# Side-chain replacements in a minibinder against endoribonuclease L-PSP

The binder covers a mostly helical surface of endoribonuclease L-PSP from Desulfovibrionaceae, where exposed phenylalanines lie among charged side chains and beside a loop carrying proline and valine. The binder is a 63-residue minibinder that meets this surface with a helix, several strands and their loops. All structures and binding effects described here are computed, and however plausible, they remain unmeasured predictions.

Target sequence: MEFINSPECSEVIGPYSHCVKAGNTYYICGQVPFHPVSGQVVGATIKEQAFQTLFNLKLVLDAAGLDITDIAKTTVFLTSMDDFNDFNEVYAEFMGDHRPARLCLGASEIAHGCLLEMDAVAYKE

Starting binder sequence: RNYTEVVGFRLVKAVVFDSEKDARAYADKQIKEILRNIDELQALLLDENPDGTFTVSTFQKIQ

On the target, Phe51, Phe55, Leu59, Val90 and Phe94 form a nonpolar patch bordered by Glu48, Lys58, Glu89 and Glu93. His35, Pro36 and Val37 belong to the adjoining loop. Each variant is made from the best design so far and compared with it.

## 1. Variant L35V

Variant L35V, modelled against the target, shows a large loss in predicted affinity. In the starting design, Leu35 of the binder helix rests against target Phe51, Glu93 and Phe94. The variant cannot be placed reliably, so its contacts are unknown. Valine is shorter and less suited to a helix, and it may fail to reach the two rings. Leu35 stays.

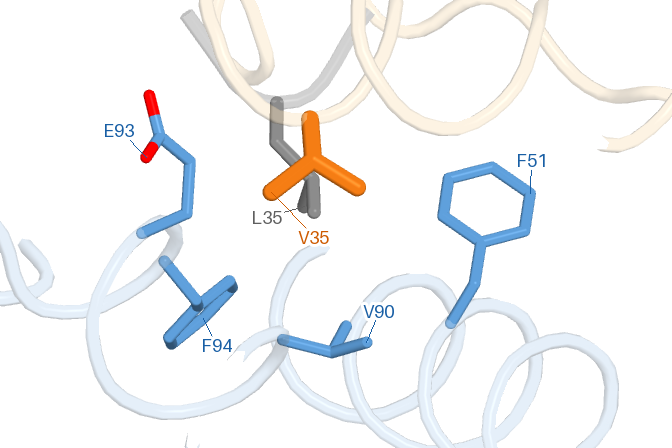
L35V is shown with target Phe51, Val90, Glu93 and Phe94, with the old side chain in gray, the new one in orange and target residues in blue. These views use one predicted model apiece and draw its polar contacts as dashes; the description keeps to bonds found in a majority of the models.

## 2. Variant A43M

If we introduce A43M, the prediction is much tighter binding. Ala43, on the binder's second strand, touches only target Phe55. Methionine keeps that contact and extends to target His35, Pro36 and Gln52, which suggests that it uses space alanine leaves empty. Elsewhere, binder Arg24 and Lys32 gain contacts, while binder Phe9 loses some and Leu44 gives up a backbone hydrogen bond to target His35. A43M is carried forward.

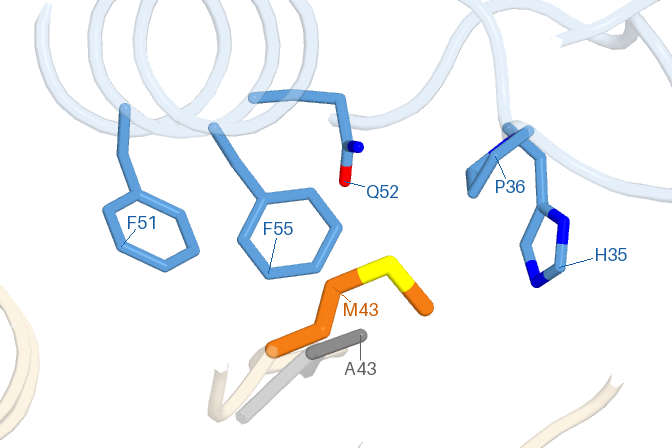
A43M is shown with target His35, Pro36, Phe51, Gln52 and Phe55.

## 3. Variant R24K/I31L/L41V

For the R24K/I31L/L41V variant, binding to the target probably deteriorates sharply. Beforehand, binder Arg24 forms a salt bridge with target Glu48, binder Ile31 lies against target Glu48 and Phe51, and binder Leu41 covers target Phe55 and Leu59. No dependable model of the new complex emerges. Each replacement preserves chemical class but alters shape or reach, so a poorer fit is plausible, though none can be blamed individually. All are discarded.

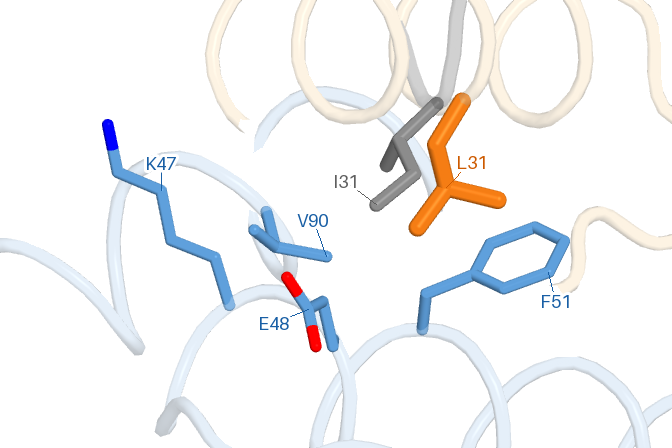
I31L is shown with target Lys47, Glu48, Phe51 and Val90, with the variant laid onto the earlier design's pose.

## 4. Variant D39S

With D39S, the binder is predicted to be on par with the best design so far. Asp39, in the loop after the binder helix, forms a salt bridge with target Lys58, whereas serine makes no lasting contact. The ion pair apparently contributes little, perhaps because water competes for both charges. Asp39 is retained.

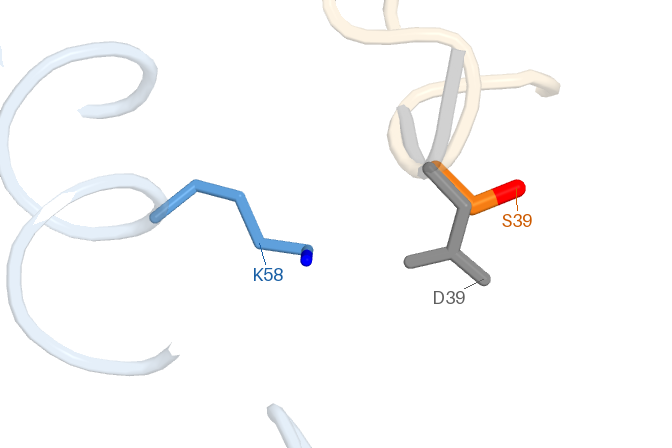
D39S is shown with target Lys58.

## 5. Variant Q42R

The outcome for Q42R is a binder expected to hold about as tightly as the best design so far. Gln42, on the binder's second strand, only grazes target Phe51 and Phe55, and arginine does the same. The added charge finds no partner on the target, and the replacement is not kept.

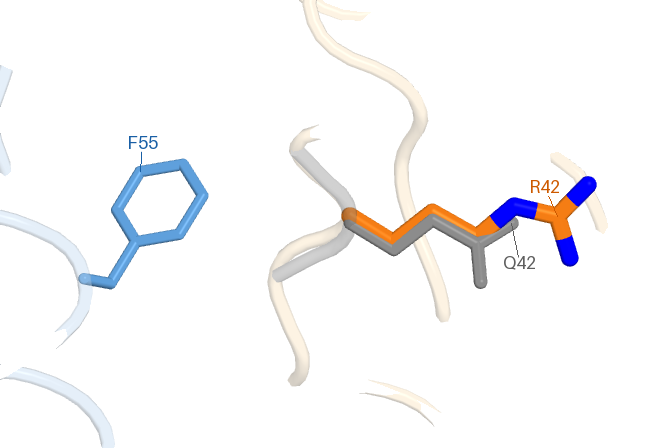
Q42R is shown with target Phe55.

## 6. Variant I38V

Variant I38V shows a loss in computed affinity for the target. Binder loop residue Ile38 contacts target Lys58 and Phe94, while valine contacts target Ile68 and Phe94. Binder Leu41 picks up target Lys58, but binder Lys32 and Arg36 lose their contacts with target Glu93, including the Arg36 salt bridge. Removing a methyl group may thus shift how the neighbouring helix sits. Ile38 stays.

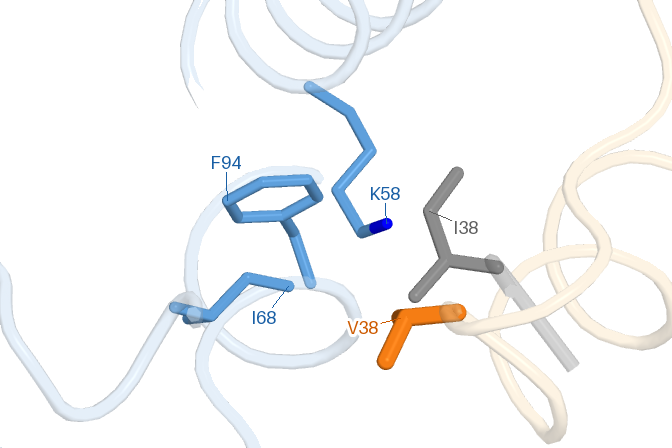
I38V is shown with target Lys58, Ile68 and Phe94.

## 7. Variant R24L/I34E/L41F

If we introduce R24L/I34E/L41F, we expect much looser binding. The variant has no trustworthy placement, so any explanation rests on the earlier contacts. In the binder, Leu24 cannot form the salt bridge to target Glu48, Glu34 puts a charge where isoleucine met target Phe51, and Phe41 may crowd target Phe55 and Leu59. Any of these could contribute, and the set is dropped.

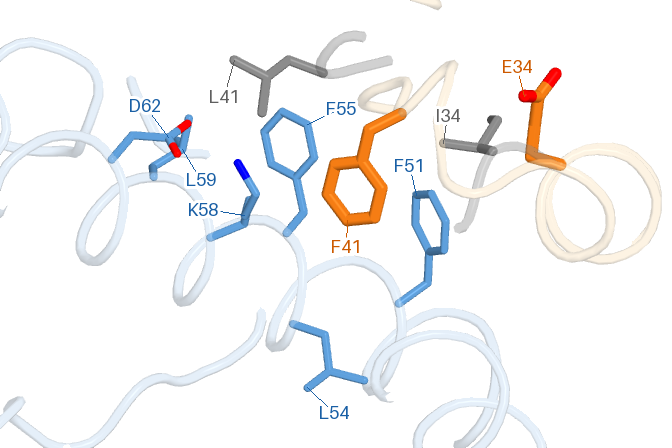
L41F and I34E are shown with target Phe51, Leu54, Phe55, Lys58, Leu59 and Asp62.

## 8. Variant K32R/I34F/L44V

For the K32R/I34F/L44V variant, predicted binding deteriorates greatly. Before the change, binder Lys32 pairs with target Glu89, binder Ile34 sits against target Phe51, and binder Leu44 lightly brushes target Val42 and Phe51. The new arrangement is too uncertain to yield contacts. Both variants that alter Ile34 fare badly, which hints that its shape matters, but each carries other replacements. None of these is kept.

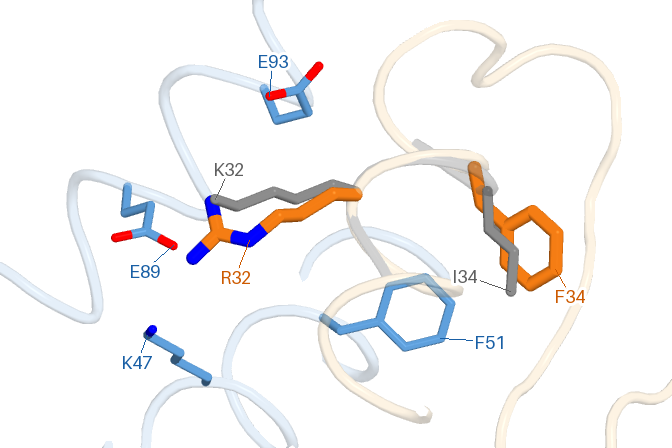
K32R and I34F are shown with target Lys47, Phe51, Glu89 and Glu93, with the variant laid onto the earlier design's pose.

## 9. Variant M43T

M43T gives what is predicted to be a better binder than the best design so far. Threonine gives up methionine's contacts with target His35 and Pro36, stays against target Phe55 and forms a hydrogen bond to target Gln52. Binder Phe9, Ile38 and Leu41 gain contacts, while Arg24 and Lys32 lose some. A well-placed hydroxyl, together with these adjustments, seems to more than offset the lost bulk. M43T is carried forward.

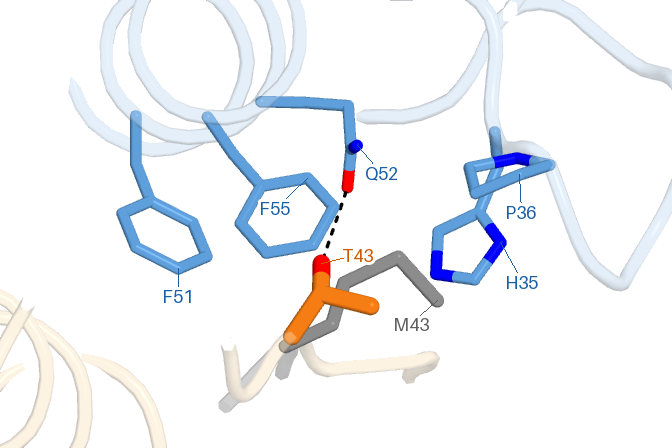
M43T is shown with target His35, Pro36, Phe51, Gln52 and Phe55.

## 10. Variant I31W

The outcome for I31W is looser predicted binding than in the best design so far. Ile31 of the binder helix touches target Glu48 and Phe51, whereas tryptophan retains only Phe51. The salt bridge between binder Lys32 and target Glu89 also disappears. The large indole may keep the helix from settling closely. Ile31 stays.

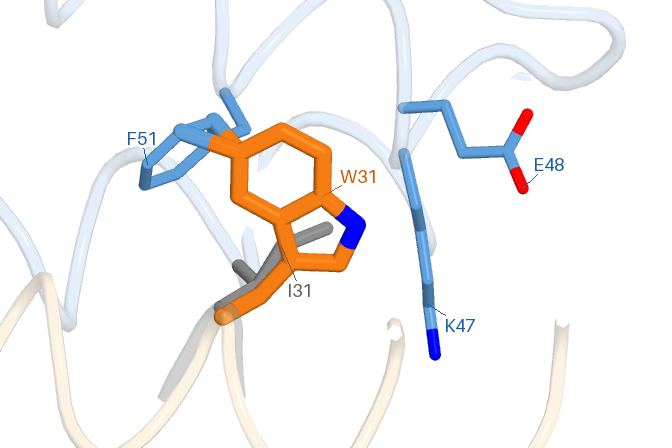
I31W is shown with target Lys47, Glu48 and Phe51.

## 11. Variant D47E

Variant D47E, modelled against the target, shows essentially no change in affinity. Neither acid at this position on the binder's second strand makes a persistent target contact. Binder Val6 and Leu45 lose touch with target Val37 at no evident cost. Asp47 is retained.

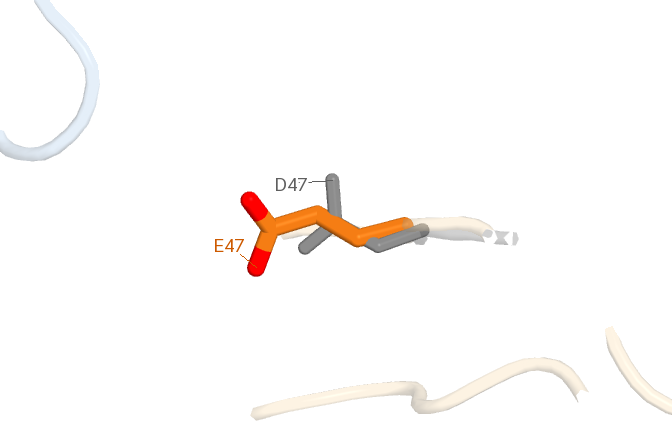
D47E is shown with no target residue close enough to be drawn.

## 12. Variant Q42I

If we introduce Q42I, predicted binding holds steady. Like glutamine, isoleucine only skims target Phe51 and Phe55, so its nonpolar surface adds little packing. Binder Ile31, Lys32 and Leu45 lose interactions with target Glu48, Glu89 and Val37, respectively, without a clear penalty. The replacement is not kept.

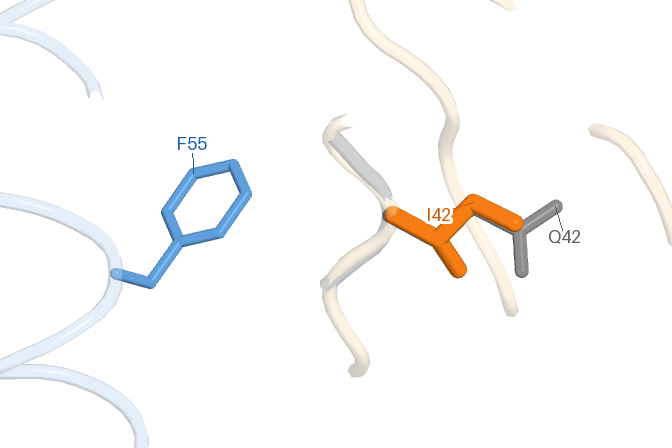
Q42I is shown with target Phe55.

## 13. Variant D39S

For the D39S variant, now made in the binder carrying Thr43, binding is expected to persist unchanged. The salt bridge to target Lys58 is again lost, and serine supplies nothing in its place. Agreement across two backgrounds supports the inference that this pair is dispensable. Asp39 nevertheless remains.

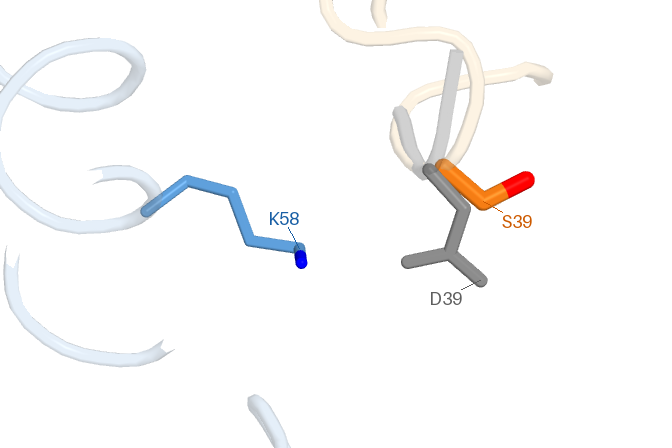
D39S is shown with target Lys58.

## 14. Variant Q42K

With Q42K, the binder is predicted to match the best design so far. Lysine stays at the fringe of target Phe51 and Phe55, as glutamine does. Neutral polar, nonpolar and positive side chains thus behave alike here, probably because none engages the target closely. Binder Gln42 stays.

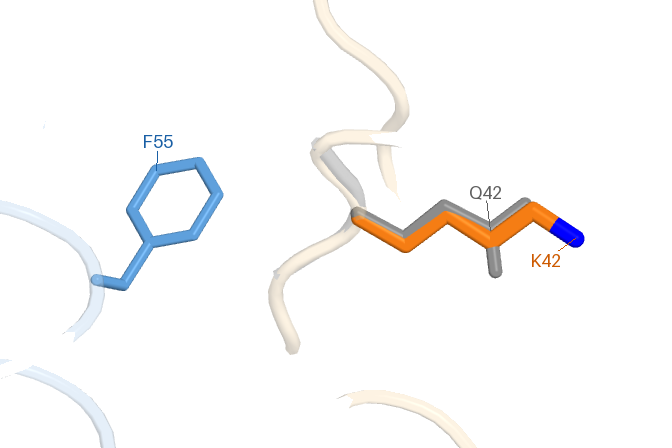
Q42K is shown with target Phe55.

## 15. Variant F9M/R24A/Q42L

The outcome for F9M/R24A/Q42L is weaker computed binding than in the best design so far. On the binder's first strand, Met9 keeps phenylalanine's contacts with target Pro36, Val37 and Phe55 but loses Glu8 and Leu59. Binder Ala24 forfeits the salt bridge to target Glu48, binder Leu42 remains marginal, and binder Val6 loses target Val37. Given the tolerance of position 42, the replacements at 9 and 24 are the likelier causes, though they cannot be separated. The set is dropped.

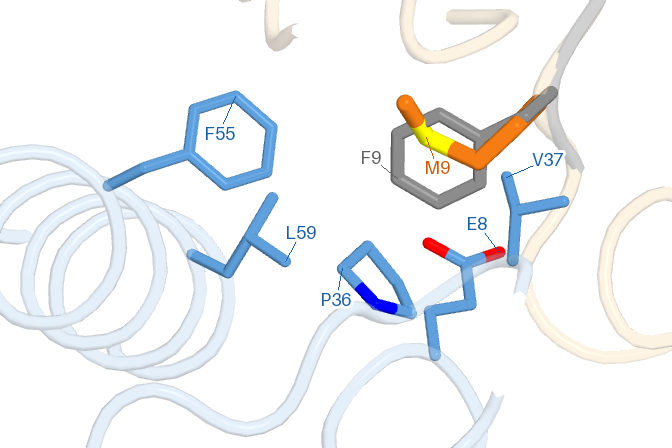
F9M is shown with target Glu8, Pro36, Val37, Phe55 and Leu59.

## 16. Variant F9Y/T43M/S57F

Variant F9Y/T43M/S57F shows no appreciable change in predicted affinity. Binder Tyr9 contacts target Pro36, Val37 and Phe55, losing Glu8 and Leu59. Binder Met43 trades the hydrogen bond to target Gln52 for broader packing that includes His35 and Pro36. Position 57, on the binder's third strand, has no stable target contact before or after. Since methionine alone ranks below threonine, the other replacements may compensate somewhat, but the contacts do not show how. The set is not kept.

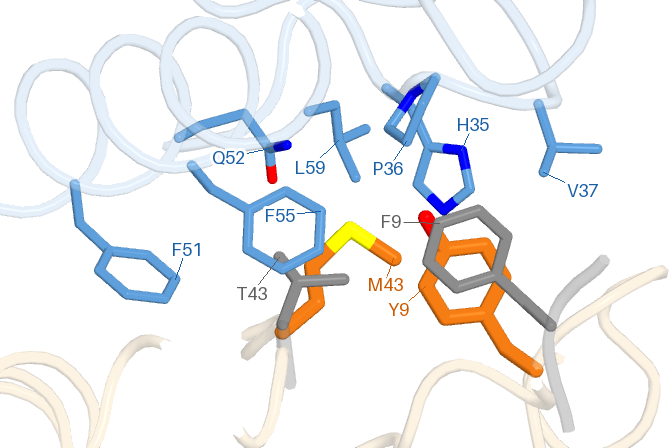
F9Y and T43M are shown with target His35, Pro36, Val37, Phe51, Gln52, Phe55 and Leu59.

## 17. Variant F9Y/A27V/T43M

If we introduce F9Y/A27V/T43M, the prediction is tighter binding. In the binder helix, Val27 reaches target Glu48, with which alanine has no steady contact, and Ile31 shifts from target Glu48 to Val90. Binder Tyr9 keeps only target Val37 and Phe55, while binder Met43 contacts target His35, Pro36 and Phe55 without the Gln52 hydrogen bond. Binder Tyr3 gains a hydrogen bond to target Gln40, and binder Ile38 loses target Ile68 and Phe94.

Comparison with variant 16 points to Val27, which may fill a small gap beside the target glutamate. The two variants also differ at position 57, however, so A27V is not isolated. All three replacements are carried forward.

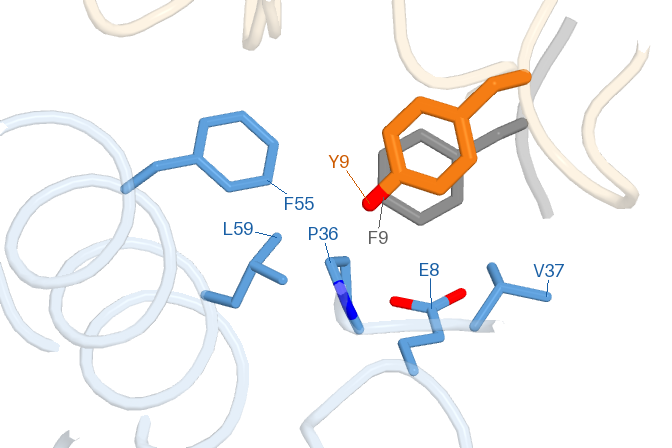
F9Y is shown with target Glu8, Pro36, Val37, Phe55 and Leu59.

## 18. Variant D22E/R36K/M43S

For the D22E/R36K/M43S variant, modelled binding stays about the same. Binder position 22 has no lasting target contact with either acid. Binder Lys36 still touches target Glu93 but lacks arginine's salt bridge, and binder Ser43 retains only target Phe55. Binder Ile31 and Ile38 regain target Glu48 and Phe94, respectively, which may balance these losses and others at binder Tyr3 and Arg24. The set is not kept.

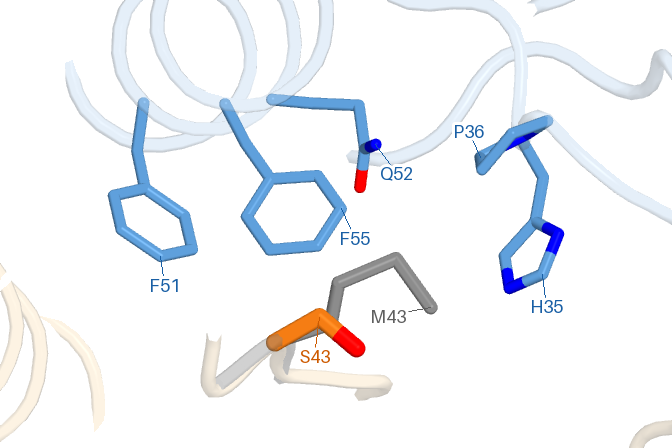
M43S is shown with target His35, Pro36, Phe51, Gln52 and Phe55.

## The final design and what the target favors

The best design overall is variant 17. It differs from the start by F9Y/A27V/A43M and is predicted to bind far better, with a confidently modelled interface.

Final binder sequence: RNYTEVVGYRLVKAVVFDSEKDARAYVDKQIKEILRNIDELQMLLLDENPDGTFTVSTFQKIQ

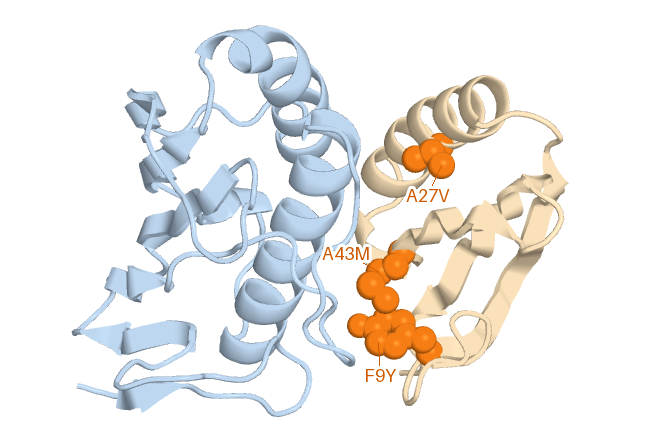
The final complex is shown with the target in pale blue, the binder in pale orange and the side chains that differ from the start as orange spheres.

The predictions favor closely fitted aliphatic side chains over and around target Phe51, Phe55 and Phe94, supplied by binder Ile31, Ile34, Leu35, Ile38 and Leu41. Single replacements argue against shortening Leu35 or Ile38 to valine and against enlarging Ile31 to tryptophan. The case for keeping Ile34 and Leu41 rests on combined replacements and is less certain.

At binder position 43, the predictions favor more than alanine offers, either methionine packing toward target His35 and Pro36 or threonine hydrogen bonding to target Gln52. Threonine leads in the direct comparison and serine is tolerated in combination, so bulk does not appear essential. With weaker support, the predictions also favor an aromatic residue at binder position 9 against target Val37 and Phe55, and binder Arg24 and Val27 beside target Glu48.

Binder positions 39, 42 and 47 accept the replacements tried but gain nothing from them. Overall, the predictions favor improving the fit around position 43 while avoiding cavities, oversized rings and probably added charge where the binder helix and its following loop cover the target's phenylalanines.